Editing an antibody against phenol acid carboxylase

The target is a eukaryotic phenol acid carboxylase, possibly just one domain of it, and the binder is an antibody Fv.

Target sequence: MPVLPSVESTSFNADLRNRHLIYDYAAHDGNGDPEKWRYEMWFYNEDRIVYAIHGGPMAGRKNFQTATYQCIRPGELWQCNWLEETGTICSLVYDIPNKRITTLLGFSKGHWIAFL

Starting design: VH: QVQLQQSDAELVKPGASVKISCKASGYTDSYMLLHWAKQKPEQGLEWIGYIFLYSGDTKYNEKFKGKATLTADKSSSTAYMQLNSLTSEDSAVYFCKRSDFSHWGQGTTLTVSS VL: DIQMTQSPASLSVSVGETVTITCRASENIEAAIAWYQQKQGKSPQLLVYAAVMLDDGVPSRFSGSGSGTQYSLKINSLQSEDFGSYYCQHSLEGPITFGGGTRLEIK

Every complex described here is a computed model, and every binding outcome is a prediction rather than a measurement. Residues are numbered sequentially along each chain, not by an antibody numbering scheme.

In the starting design, heavy-chain CDR-H1 and CDR-H2 gather around target Thr86 and the helical stretch from Ser108 to Gly110, with heavy-chain Asp57 forming a salt bridge to target Lys109. CDR-H3 meets target Arg61, Lys62, Phe64 and Glu85. The light chain lies across the target's strands, touching Trp42, Tyr44, Arg48 and Val50, among others. Each candidate is made from the best design so far, called the parent, and compared with it.

Candidate 1. Do you think heavy-chain Tyr27→Lys, in CDR-H1, pushes predicted affinity up or down? Result: up. The tyrosine rests against target Pro57 and Met58, whereas the lysine finds no lasting partner. Elsewhere, light-chain Leu92 moves from target Asn63 to Arg48 and Gln65. The ring's contact seems dispensable, though the local changes do not explain the gain. This candidate becomes the parent.

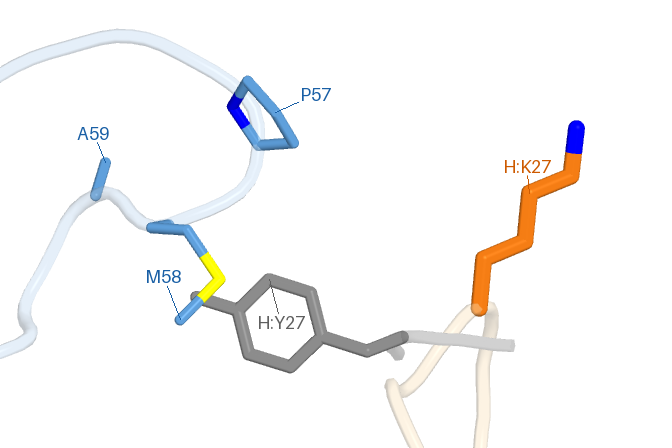
Heavy-chain Tyr27→Lys beside target Pro57, Met58 and Ala59, with the old side chain gray, the new one orange and target residues blue. Throughout, dashed lines are the polar contacts of just the one model drawn; some don't hold up in repeat predictions, and the text doesn't count them.

Candidate 2. True or false: heavy-chain Phe101→Asp, in CDR-H3, would outperform the parent in modelled binding? Result: false, it would underperform badly. The phenylalanine packs against target Phe64, while the aspartate lies against Gly60 instead. Heavy-chain Ser99 also loses its hydrogen bond to target Glu85. A small charged group is probably a poor substitute for contact between nonpolar rings.

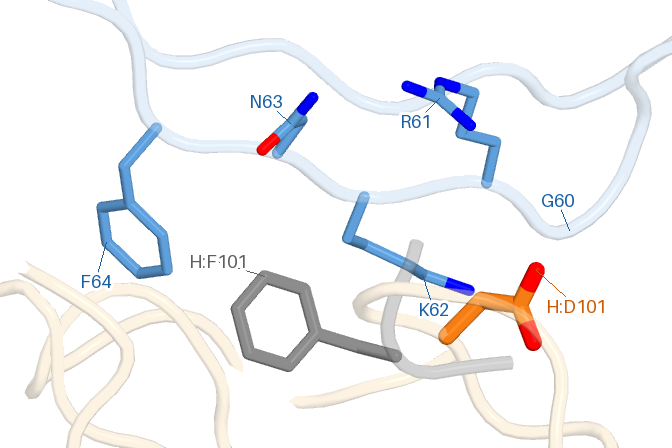
Heavy-chain Phe101→Asp with target Gly60 through Phe64.

Candidate 3. What's the verdict on heavy-chain Phe52→Pro, in CDR-H2? Result: unfavourable, with much weaker predicted binding. Phenylalanine covers target Thr86 and Lys109, but proline holds neither. Heavy-chain Tyr31 also loses its contact with target Thr86 and its hydrogen bonds to the backbone of Ser108 and Lys109, suggesting that Phe52 helps seat it.

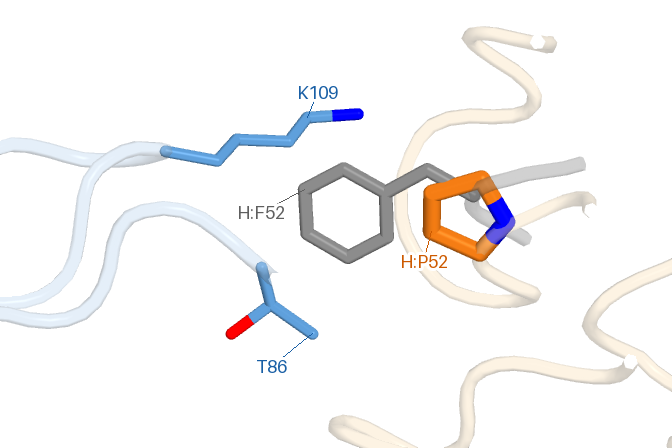
Heavy-chain Phe52→Pro near target Thr86 and Lys109.

Candidate 4. If we swap in heavy-chain Tyr31→Asp + Asp100→Ser, in CDR-H1 and CDR-H3, does the modelled binder hold on any differently? Result: yes, it loses a great deal of its hold. In the parent, Tyr31 nestles among target Thr86, Phe107, Lys109 and Trp112, and Asp100 forms a salt bridge with target Arg61. The candidate cannot be placed reliably on the target, so its contacts are unknown, and neither edit can be singled out.

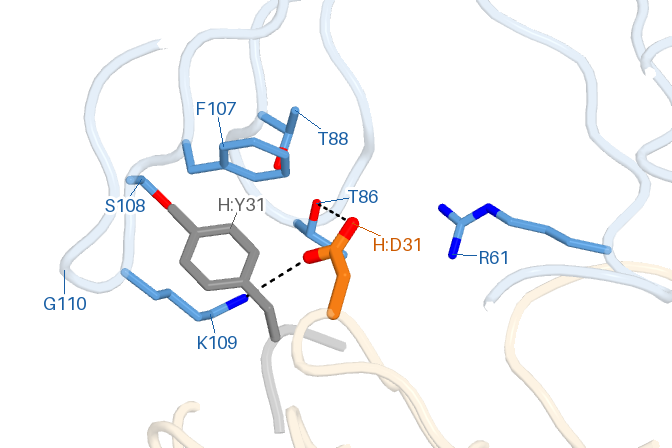
Heavy-chain Tyr31→Asp with target residues including Thr86, Phe107, Ser108 and Lys109.

Candidate 5. Which way would you expect heavy-chain Tyr31→Thr alone to move affinity? Result: sharply down, by prediction. Threonine keeps only the contact with target Phe107, giving up Thr86, Lys109, Trp112 and the backbone hydrogen bonds. Heavy-chain Phe52 comes off target Lys109 too. Although threonine has a hydroxyl, it probably lacks the reach and broad surface that tyrosine brings.

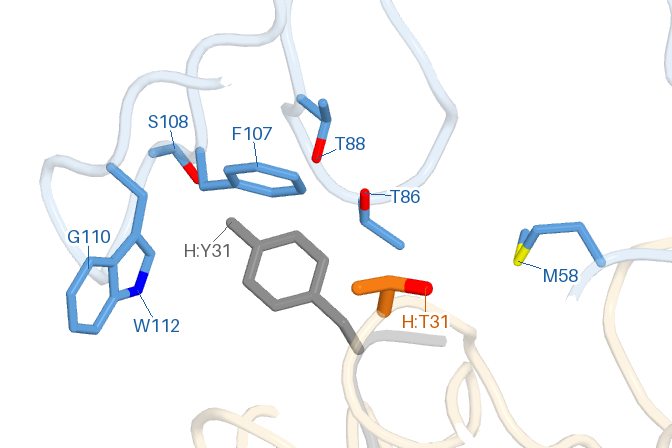
Heavy-chain Tyr31→Thr with target residues including Thr86, Phe107 and Trp112.

Candidate 6. True or false: heavy-chain Phe52→Asn is predicted to bind better than the parent? Result: false, it falls far behind. The small polar side chain only grazes target Thr86 and leaves Lys109, and heavy-chain Tyr31 again loses its backbone hydrogen bonds. The site appears to prefer a nonpolar face, which can lie against threonine's methyl group and lysine's hydrocarbon stem.

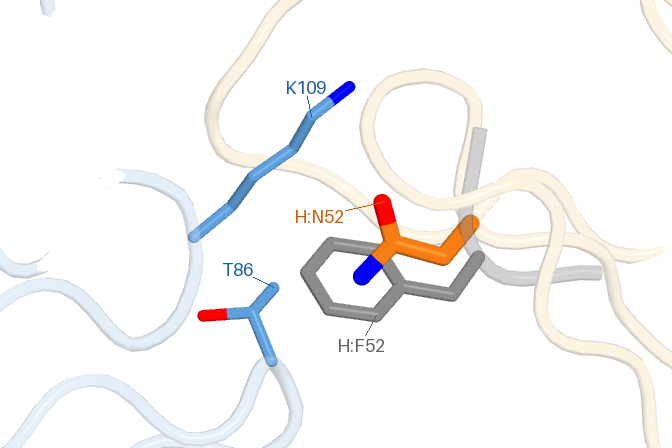
Heavy-chain Phe52→Asn near target Thr86 and Lys109.

Candidate 7. How would you judge heavy-chain Phe52→Trp? Result: unfavourable, with weaker predicted binding, though the loss is smaller than with proline or asparagine. Tryptophan keeps the contacts with target Thr86 and Lys109, and heavy-chain Thr28 gains target Pro57 and Met58. Yet heavy-chain Tyr31 once more loses Thr86 and its hydrogen bonds to the target backbone. An aromatic ring seems to help, but the larger one may disturb the tyrosine's seating.

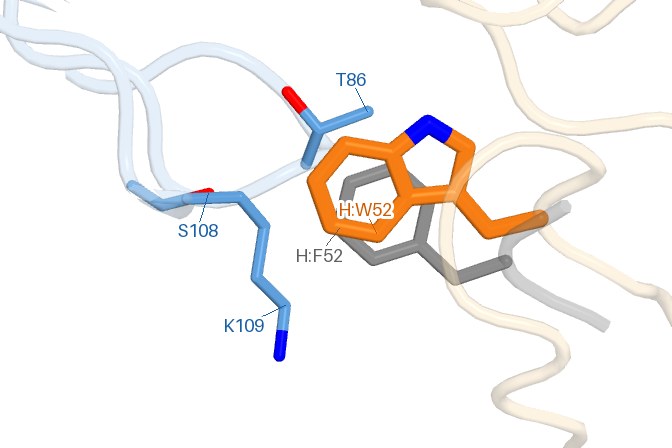
Heavy-chain Phe52→Trp beside target Thr86, Ser108 and Lys109.

Candidate 8. Does light-chain Ile29→Ala, in CDR-L1, change the modelled grip? Result: yes, it loosens. Ile29 hydrogen-bonds to target Arg48 through its backbone. With alanine that bond disappears, as does the backbone bond from light-chain Glu30 to the same arginine. Since alanine has the same backbone atoms, the isoleucine side chain probably acts indirectly, by supporting the loop's shape.

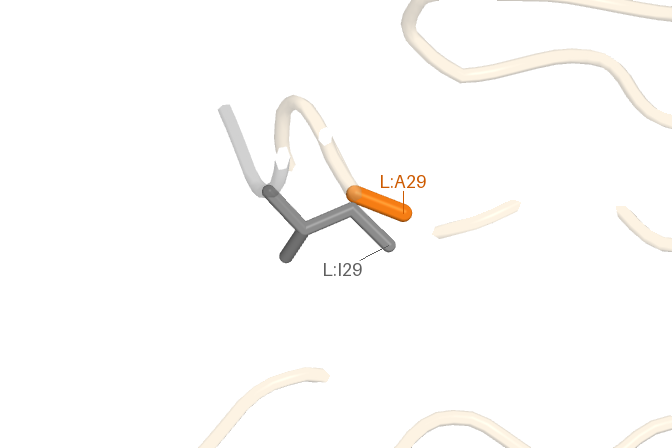
Light-chain Ile29→Ala, with no target residue near enough to be drawn.

Candidate 9. In your view, does heavy-chain Tyr31→Ala + Phe101→Leu raise or lower predicted affinity? Result: it lowers it greatly. Alanine merely brushes target Thr86, and heavy-chain Phe52 and Asp57 both let go of target Lys109. Leucine keeps the contact with target Phe64 and adds Lys62. Candidate 5 makes the missing tyrosine the likelier cause, but leucine's own effect is not isolated.

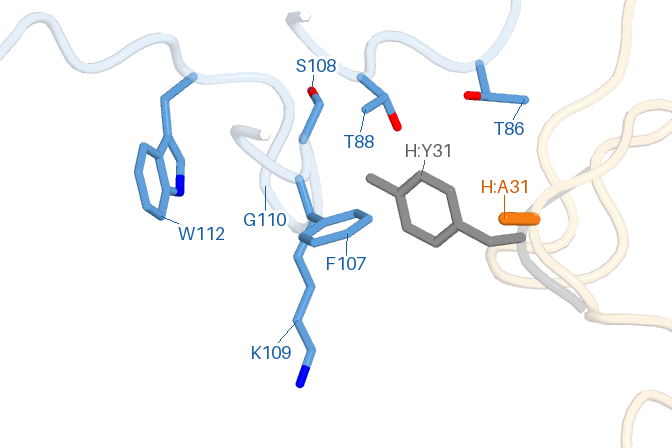
Heavy-chain Tyr31→Ala with target residues including Thr86, Phe107, Lys109 and Trp112.

Candidate 10. True or false: heavy-chain Phe52→Asn + light-chain Ile29→Val would beat the parent in modelled binding? Result: false, it would do far worse. Valine, branched like isoleucine, preserves the backbone bond to target Arg48. Asparagine again makes scant contact with target Thr86, and heavy-chain Tyr31 comes away from target Ser108 and Lys109. Asparagine alone produces a large loss in candidate 6, so this says little about valine.

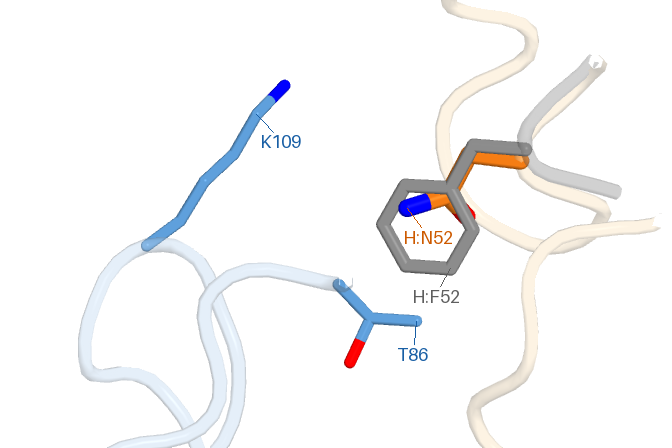
Heavy-chain Phe52→Asn, from the paired edit, near target Thr86 and Lys109.

Candidate 11. What's the verdict on light-chain Leu92→Ala, in CDR-L3? Result: unfavourable, as predicted binding weakens. Leucine fits against target Arg48, Phe64 and Gln65, and alanine keeps none of these contacts. A methyl group is presumably too short to reach the ring and the neighbouring side-chain stems.

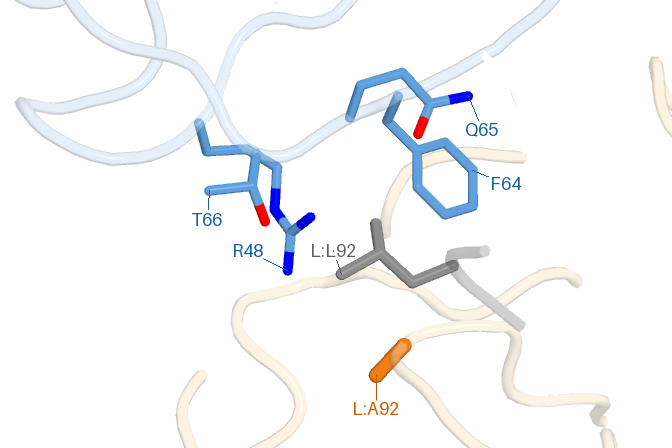
Light-chain Leu92→Ala with target Arg48, Phe64, Gln65 and Thr66.

Candidate 12. If we swap in light-chain Ala31→Ile + Ser91→Trp, in CDR-L1 and CDR-L3, is the predicted hold any different? Result: yes, it holds on better. Alanine touches only target Tyr44, while isoleucine also reaches Trp42. Serine hardly meets target Phe64, while tryptophan lies against Asn63 and Glu85. Light-chain Glu30 gains a hydrogen bond to target Asn45, and heavy-chain Ser99 loses its bond to Glu85. The larger side chains plausibly fill spare room, though the credit cannot be divided. Both edits enter the new parent.

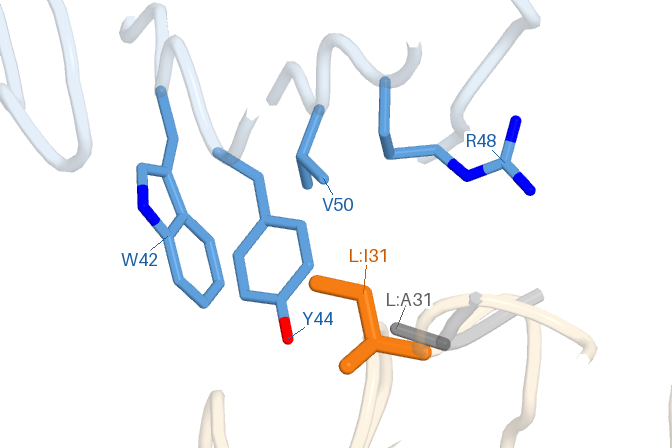
Light-chain Ala31→Ile beside target Trp42, Tyr44, Arg48 and Val50.

Candidate 13. Would you say heavy-chain Ser99→Ala + light-chain Ala32→Tyr, in CDR-H3 and CDR-L1, sends predicted affinity up or down? Result: down. Like serine, the new alanine touches target Glu85. Tyrosine retains the old contact with target Phe64, adds Gln65, and hydrogen-bonds to Arg48 and the Thr66 backbone. However, light-chain Ile29 and Glu30 lose their backbone bonds to Arg48, and Glu30 loses Asn45. The ring may gain its contacts at its own loop's expense, although neither edit is tested alone.

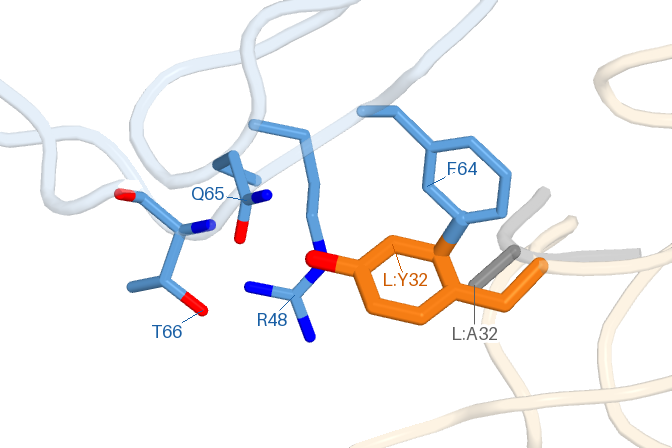
Light-chain Ala32→Tyr with target Arg48, Phe64, Gln65 and Thr66.

Candidate 14. True or false: heavy-chain Tyr54→Asp + Ser55→Asp, both in CDR-H2, would outperform the parent in modelled binding? Result: false, by a wide margin. Asp55 turns serine's contact with target Lys109 into a salt bridge. But Asp54 only skims target Ser108, where the tyrosine covers Lys109 and Gly110, and heavy-chain Tyr31 loses Thr86 and Lys109. For this pair, added charge attraction apparently cannot repay the lost packing.

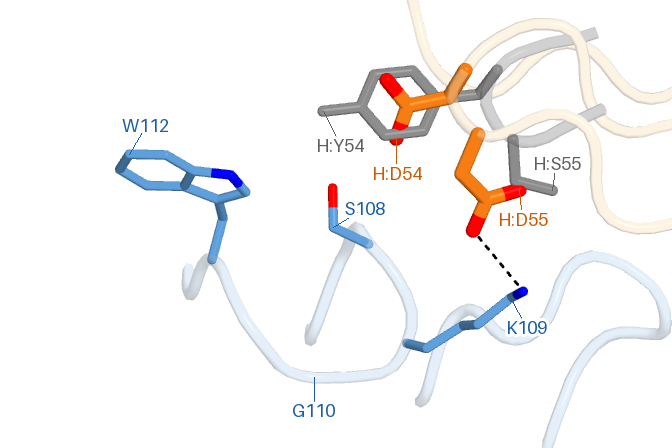
Heavy-chain Tyr54→Asp + Ser55→Asp near target Ser108, Lys109, Gly110 and Trp112.

Candidate 15. What do you make of heavy-chain Tyr31→Asp + Leu33→Ile, both in CDR-H1? Result: unfavourable, with a steep fall in predicted binding. Isoleucine keeps leucine's contacts with target Glu85 and Thr86, but aspartate retains only Thr86 from the tyrosine's network. The binder shifts position, and heavy-chain Phe52, Tyr54 and Ser55 lose contacts at target Lys109 and Gly110. Removing the tyrosine is again the likelier cause.

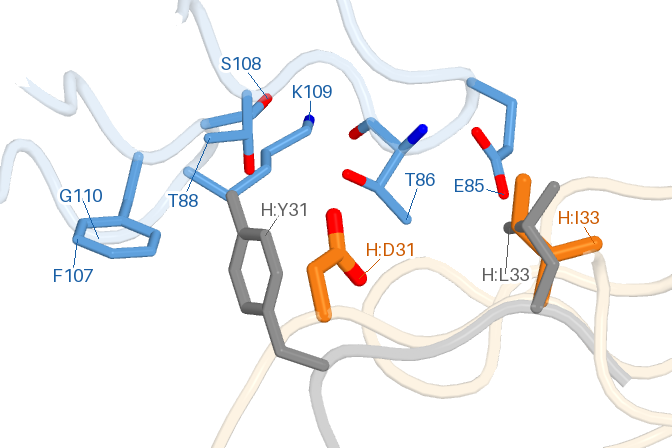
Heavy-chain Tyr31→Asp + Leu33→Ile with target residues including Glu85, Thr86, Phe107 and Lys109.

Candidate 16. With heavy-chain His103→Gln, in CDR-H3, does the modelled binder hold on any differently? Result: not really, it is about the same. Histidine only just reaches target Gly60, and glutamine has no stable contact, so there is probably little to lose here. The parent stays.

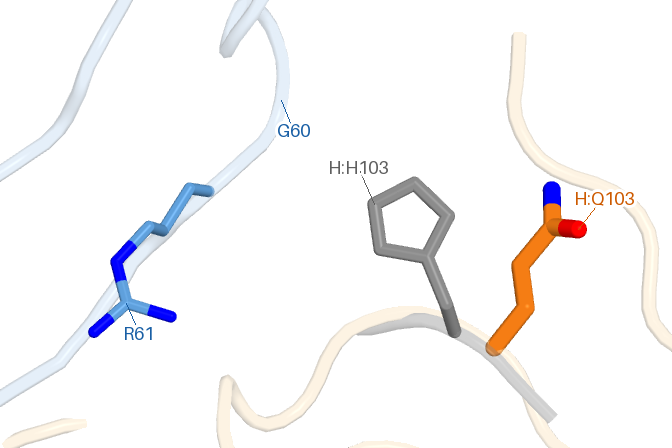
Heavy-chain His103→Gln near target Gly60 and Arg61.

Candidate 17. Do you expect light-chain Tyr49→Arg, in the framework, to push affinity up or down? Result: far down, by prediction. Tyrosine spans target Val50 and Lys62, while arginine touches only Lys62, bringing like charges together. Light-chain Glu30 also loses its salt bridge to target Arg48, and light-chain Trp91 and Leu92 lose target Glu85 and Phe64, respectively. Lost nonpolar contact and repulsion may both contribute.

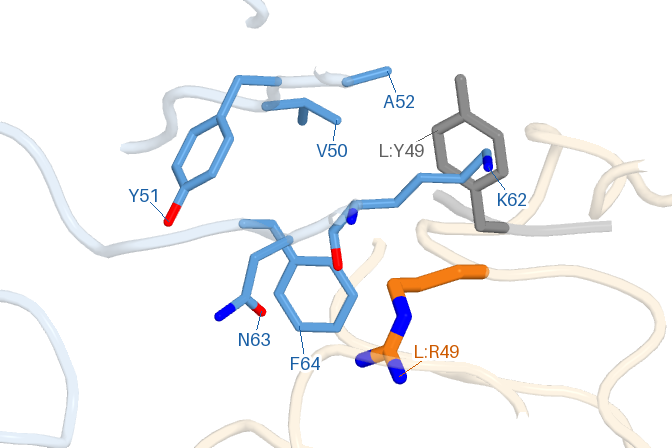
Light-chain Tyr49→Arg with target residues including Val50, Ala52 and Lys62.

The best design overall is candidate 12, which carries heavy-chain Tyr27→Lys and light-chain Ala31→Ile + Ser91→Trp. It is predicted to bind better than the starting design, and its interface is modelled with confidence.

Final design: VH: QVQLQQSDAELVKPGASVKISCKASGKTDSYMLLHWAKQKPEQGLEWIGYIFLYSGDTKYNEKFKGKATLTADKSSSTAYMQLNSLTSEDSAVYFCKRSDFSHWGQGTTLTVSS VL: DIQMTQSPASLSVSVGETVTITCRASENIEIAIAWYQQKQGKSPQLLVYAAVMLDDGVPSRFSGSGSGTQYSLKINSLQSEDFGSYYCQHWLEGPITFGGGTRLEIK

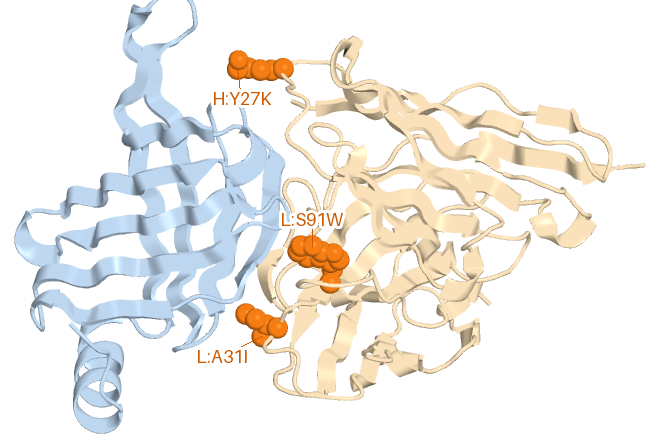
The whole final complex, with the target pale blue, the binder pale orange and side chains that differ from the start shown as orange spheres.

What does this target want from a binder? Around target Thr86 and Phe107 through Gly110, the predictions favour a cluster of heavy-chain aromatics: tyrosine at 31 for packing and hydrogen bonds to the target backbone, phenylalanine specifically at 52, and probably tyrosine at 54. They also favour the ring of heavy-chain Phe101 against target Phe64, while heavy-chain 27 and 103 need no direct contact.

On the light chain, they favour Tyr49 across target Val50 and Lys62, Leu92 against target Arg48, Phe64 and Gln65, and the Ile31 and Trp91 pair reaching target Trp42 and Glu85. Light-chain 29 seems to need enough bulk to keep the CDR-L1 backbone bonded to target Arg48.

The predictions argue against trading these rings for small or charged side chains, even beside an opposite charge, and against adding bulk where it costs neighbouring residues their backbone hydrogen bonds.